Substitutions in a minibinder against a Rieske domain protein

The starting design was a 75-residue minibinder that set two helices against the strands and loops of its target, a Rieske 2Fe-2S domain-containing protein from Alphaproteobacteria. All structures and binding outcomes here were computed, and none was measured.

Target sequence: MAVWIEACGTEDIGAEEVIRFDHDGRTFIIARDHENHFYCSDGLCTHEEIHLSGGLVVENTIECPKHSSIFNLSTGEVETPPACEDLRTYPTRTEKGRVFVEV

Starting binder sequence: GRYTEREYRRDLAAILRELRQAFDEVVARRGSATPELWERYMRGRRIIKEEFLRAYLRGRPVENFDLARVVRLLQ

Predicted starting complex, target first:
Amino acid sequence: MAVWIEACGTEDIGAEEVIRFDHDGRTFIIARDHENHFYCSDGLCTHEEIHLSGGLVVENTIECPKHSSIFNLSTGEVETPPACEDLRTYPTRTEKGRVFVEV
Amino acid sequence: GRYTEREYRRDLAAILRELRQAFDEVVARRGSATPELWERYMRGRRIIKEEFLRAYLRGRPVENFDLARVVRLLQ
Repeated sequence: MAVWIEACGTEDIGAEEVIRFDHDGRTFIIARDHENHFYCSDGLCTHEEIHLSGGLVVENTIECPKHSSIFNLSTGEVETPPACEDLRTYPTRTEKGRVFVEV
Repeated sequence: GRYTEREYRRDLAAILRELRQAFDEVVARRGSATPELWERYMRGRRIIKEEFLRAYLRGRPVENFDLARVVRLLQ
């Protein structure tokens, strides 16, 4: 059963920024887009398992820092190769200045 | 203080967002994003990333970036 977990404060992530979030031996990213929506996905790029927390958020996309694969943060879909496998995403929500993820 | 990685990533994201918006406007006018137009857009991204990285490695922000030069690749 997936459980809602508090990951961070909304002030921990600025617009178009991303952080690493580790929980129970799993690794994720939490990202904030240009419109202040929050997203959660698996932390590793599907191309070479590079951690996406080192990547670049532009609008609602995340770009892998090594080979510039680009993923949609809302859907996880690959927008730009070399990655050919989508990211798994997880529900997120905010409440009273905190960010929650269902993982 | 010094020009930080966080400031560098923020500045780079802002300018790449402007290029993305220019690209989207061209796509809207033409009705589609052809492979050639997409390639020009990606080249523009590379030019921006290289220039901003070079400035960051020298400890300084890019000042007065000439976005129009890069946007012309889309025309």

On the binder's first helix, R6 and R17 formed salt bridges with target E17 and E16, respectively, and R9 hydrogen-bonded to the target backbone. Binder L12 and L16 rested against target L56 and V58, while binder D24 lay near the like charge of target E59. On the second helix, M42 touched target T80, and R45 and K49 paired with target E63.

The first variant was R9K, replacing an arginine that bonded to the backbone of target S53, G54 and G55. The binder bearing R9K outperformed the starting design in the prediction, and the substitution was carried forward. The lysine kept the bonds to G54 and G55 and lay against target L56. Its compact charged tip may have reached the backbone while letting its carbon chain settle on the leucine.

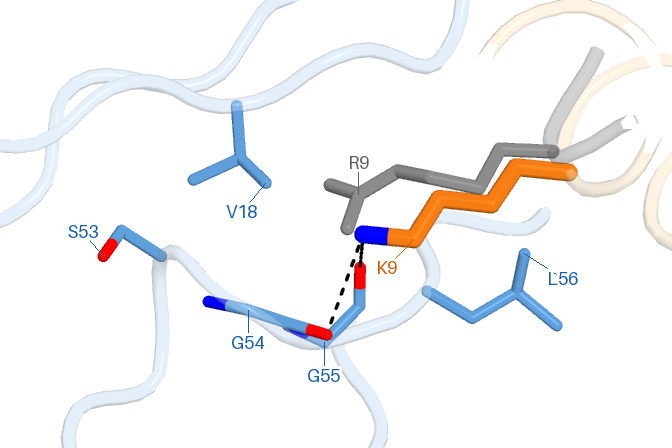
R9K, with the old side chain in gray, the new one in orange, and target V18, S53, G54, G55 and L56 in blue. In every panel, a dashed line is a polar contact in that particular model; a bond that most other predictions lack is treated as absent in the text.

L12A shortened the first-helix leucine that touched target L56. Predicted affinity turned out lower, and leucine stayed. The alanine made no steady target contact, and the salt bridge from binder R20 to target E79 disappeared. New contacts elsewhere, including binder K49 against L56, apparently could not replace the leucine's hydrophobic packing.

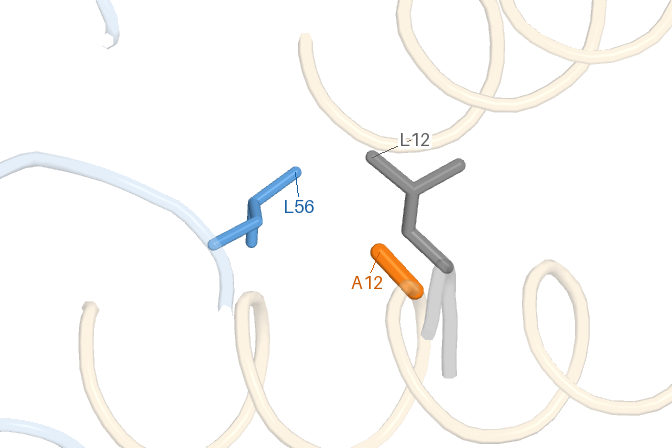
L12A beside target L56.

R45D reversed the charge of a second-helix residue paired with target E63. With R45D, modelled binding weakened sharply, so arginine was retained. The variant could not be placed reliably on the target. The likely cause was an attraction to E63 turned into repulsion.

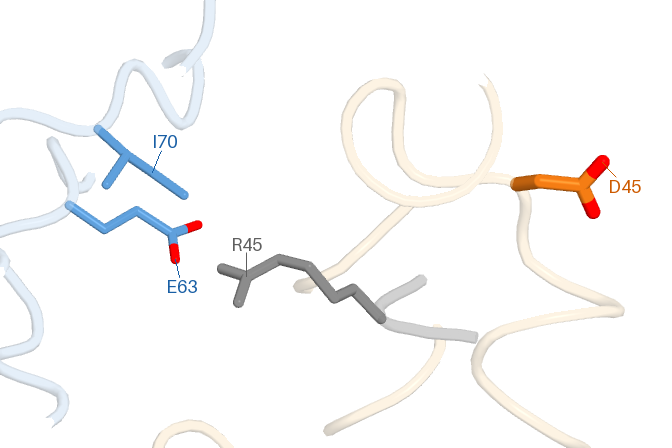
R45D, laid onto the earlier design's pose, with target E63 and I70.

R17H changed the first-helix arginine that formed a salt bridge with target E16 and leaned on target E59. Set against the best design so far, this variant was predicted to be a much weaker binder and was dropped. Its position on the target was uncertain. Histidine, shorter and mostly neutral, probably could not sustain the salt bridge.

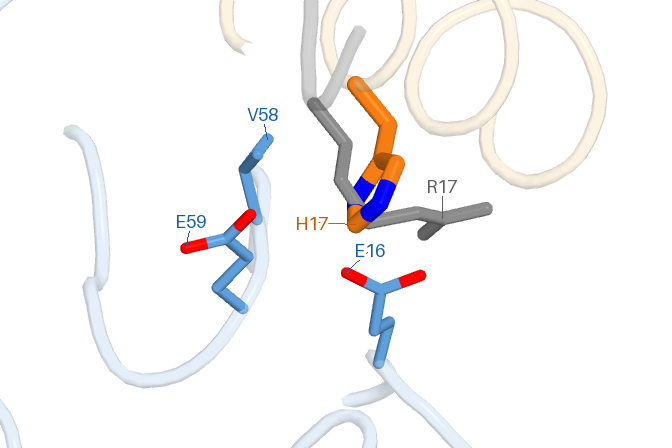
R17H with target E16, V58 and E59.

R17Y put tyrosine in place of the same partner of target E16 and E59. The binder bearing it fell far below the best design so far in predicted binding, and R17 stayed. Again no dependable arrangement emerged. Together, the ring substitutions suggested that this site needed positive charge and flexible reach.

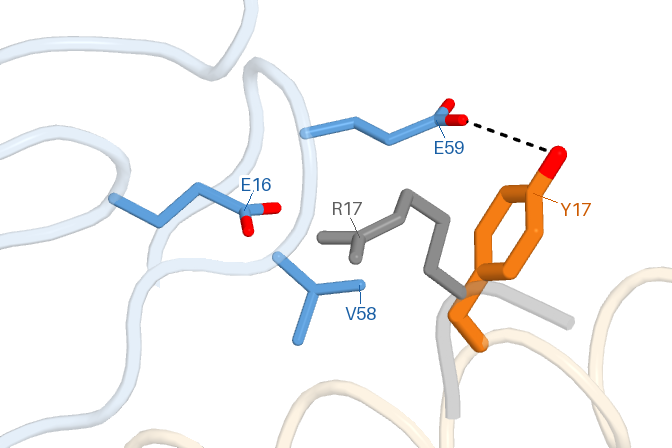
R17Y with target E16, V58 and E59.

K49R altered the second-helix lysine that paired with target E63 and hydrogen-bonded to target S68. Computed affinity came out lower, and the substitution was set aside. No trustworthy bound structure was available to explain why. Since the charge was preserved, arginine's broader tip may have fitted the site poorly.

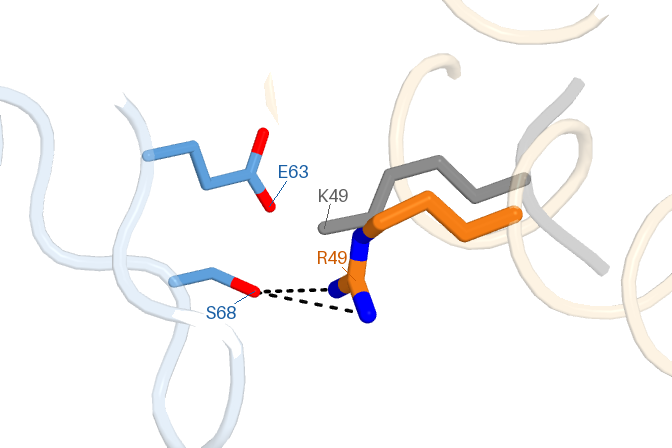
K49R near target E63 and S68.

K49N exchanged that lysine, with its links to target E63 and S68, for a short neutral amide. With K49N, predicted binding weakened greatly, and lysine was kept. The binder's placement was again unresolved. Asparagine gave up both charge and length, which could explain why it fared worse than arginine.

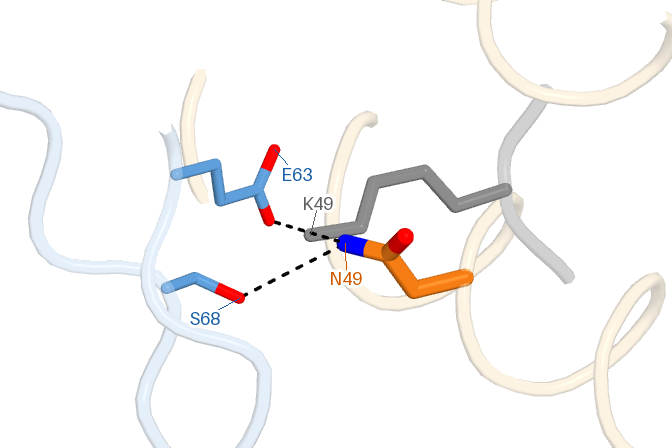
K49N near target E63 and S68.

R20N replaced a first-helix arginine that formed salt bridges with target E59 and E79. Compared with the best design so far, the variant was a much stronger predicted binder, and R9K+R20N was carried forward. The asparagine hydrogen-bonded to E59. A short polar side chain may have been easier to accommodate, but the contacts alone did not explain so large a gain.

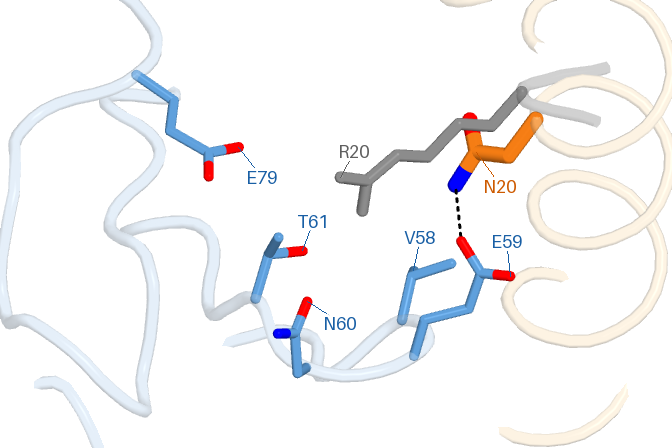
R20N among target V58, E59, N60, T61 and E79.

D24R reversed a charge one helical turn further along, where the aspartate by then had no steady target contact. The binder bearing D24R was predicted to outperform the best design so far, and R9K+R20N+D24R became the new parent. The arginine formed a salt bridge with target E59. The gain plausibly came from offering that acidic residue an opposite charge.

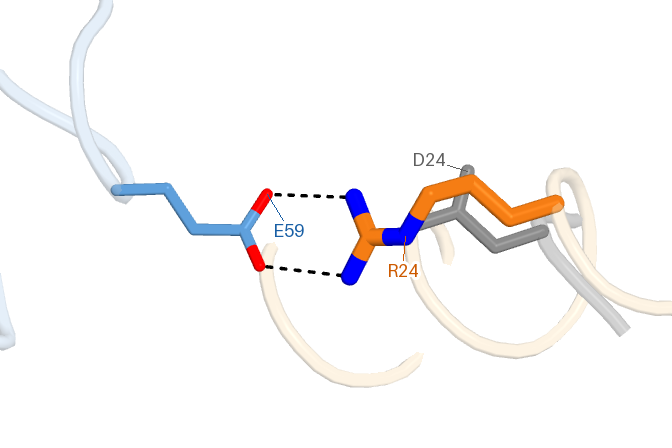
D24R beside target E59.

M42F put an aromatic ring on the second helix, where methionine touched target T80. Predicted affinity turned out essentially unchanged, and methionine was retained. Phenylalanine also rested on T80, suggesting that either hydrophobic shape could serve.

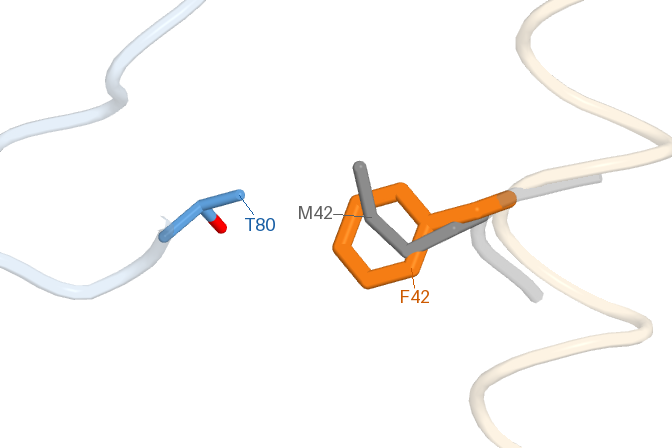
M42F beside target T80.

N20L swapped the asparagine hydrogen-bonded to target E59 for a nonpolar residue of similar size. With N20L, computed binding weakened steeply, so asparagine stayed. Leucine touched E59 without the hydrogen bond. Binder K9 shifted a backbone bond from target G54 to S53, and binder R17 and M42 lost contact with target H34 and T80, respectively. Position 20 seemed to need polarity as well as modest size.

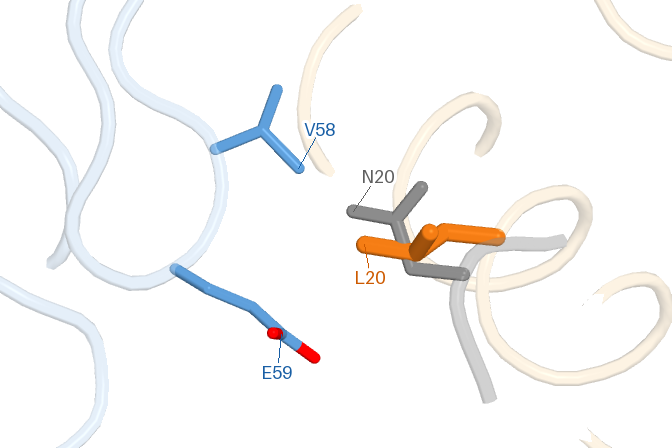
N20L with target V58 and E59.

R6Y replaced the arginine near the start of the first helix that paired with target E17. Against the best design so far, the variant was modelled as a weaker binder and was not kept. Tyrosine lay against E17, and binder R17 lost its contact with target H34. Packing against the glutamate was probably a poor substitute for complementing its charge.

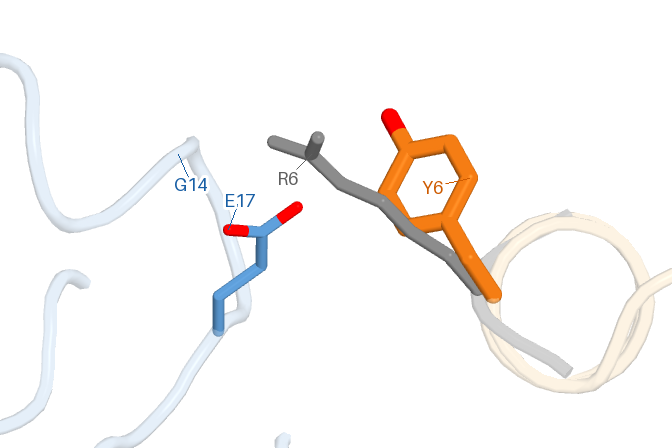
R6Y with target G14 and E17.

A13H enlarged a first-helix alanine that only grazed target E16, V57 and V58. The binder bearing A13H underperformed the best design so far by a wide predicted margin and was discarded. No reliable binding position was found. The alanine's light contacts may have reflected a tight space with no room for a ring.

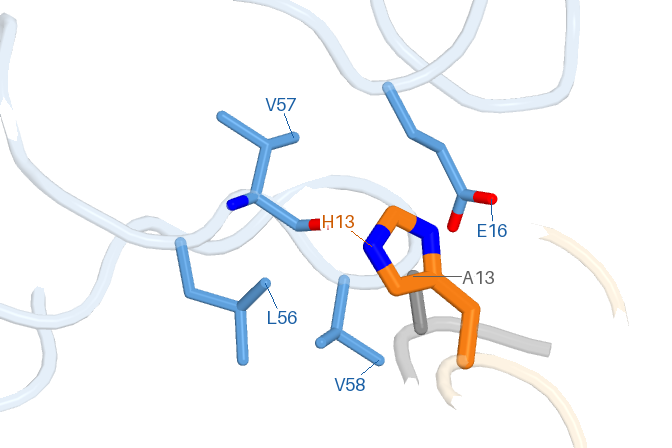
A13H with target E16, L56, V57 and V58.

A13P placed proline at the same position, just within reach of target E16, V57 and V58. Expected affinity proved far lower, and alanine remained. Proline touched E16, binder N20 leaned on target E59, and binder M42 and R45 met target I70. However, binder K9 lost its hold on target G54, G55 and L56. Proline lacks the backbone hydrogen that a helix uses for bonding, and it may have distorted this stretch.

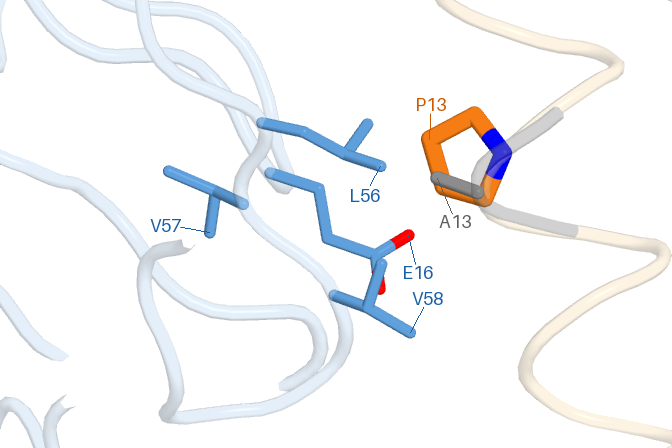
A13P with target E16, L56, V57 and V58.

K9L exchanged the lysine that bonded to the backbone of target G54 and G55 and lay along L56. With K9L, binding weakened in the model, and lysine stayed. Leucine only brushed L56, although binder R6 gained packing against target E17, as did binder A13 against target E16. The missing backbone hydrogen bonds were the likely cost.

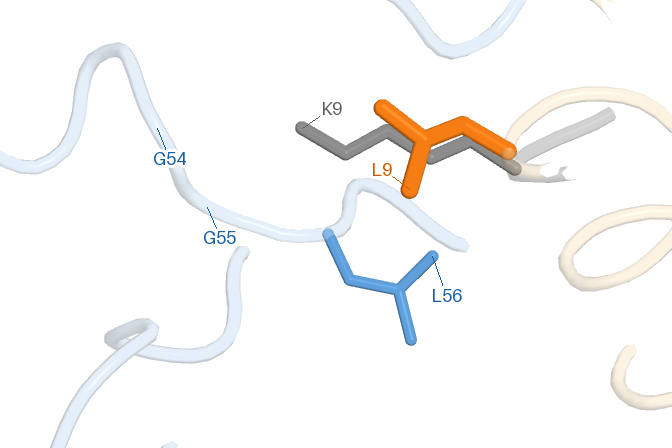
K9L with target G54, G55 and L56.

K9V put a smaller branched residue in place of that lysine at target G54, G55 and L56. Set against the best design so far, it too was a weaker predicted binder and was dropped. Valine scarcely reached L56, while binder A13 again settled against target E16. Both nonpolar substitutions pointed to a need for a long hydrogen-bond donor.

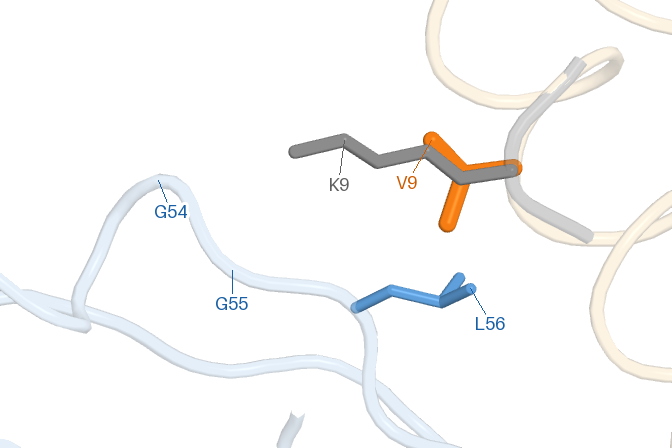
K9V with target G54, G55 and L56.

The best design overall was R9K+R20N+D24R. It was predicted to bind far better than the starting design, and its interface was modelled with confidence.

Final binder sequence: GRYTEREYKRDLAAILRELNQAFREVVARRGSATPELWERYMRGRRIIKEEFLRAYLRGRPVENFDLARVVRLLQ

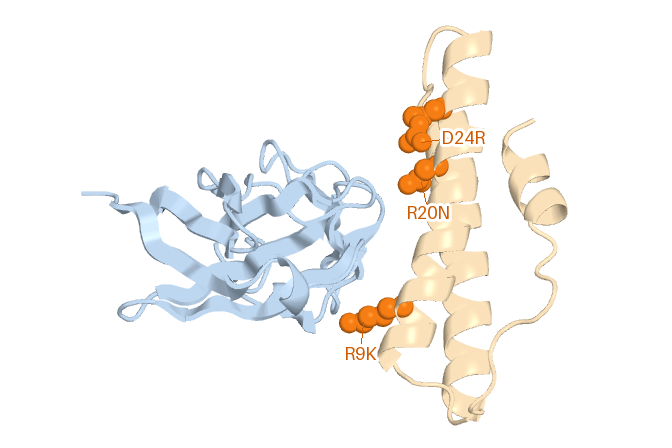
The whole final complex, with the target in pale blue, the binder in pale orange, and the R9K, R20N and D24R side chains as orange spheres.

Overall, the predictions favored positive side chains facing the target's glutamates: binder R6 at E17, R17 at E16, R24 at E59, and R45 and K49 at E63. Shape mattered alongside charge. Lysine was preferred to arginine at binder position 9, against the target backbone, and at position 49, while position 20 did best with a short, neutral asparagine bonded to target E59. Hydrophobic contact came from binder L12 on target L56, the unvaried L16 on V58, and either methionine or phenylalanine at position 42 on T80. The predictions argued against removing or reversing the final design's interface charges, trimming binder L12, placing nonpolar residues at positions 9 or 20, and putting bulk or proline in place of the small A13.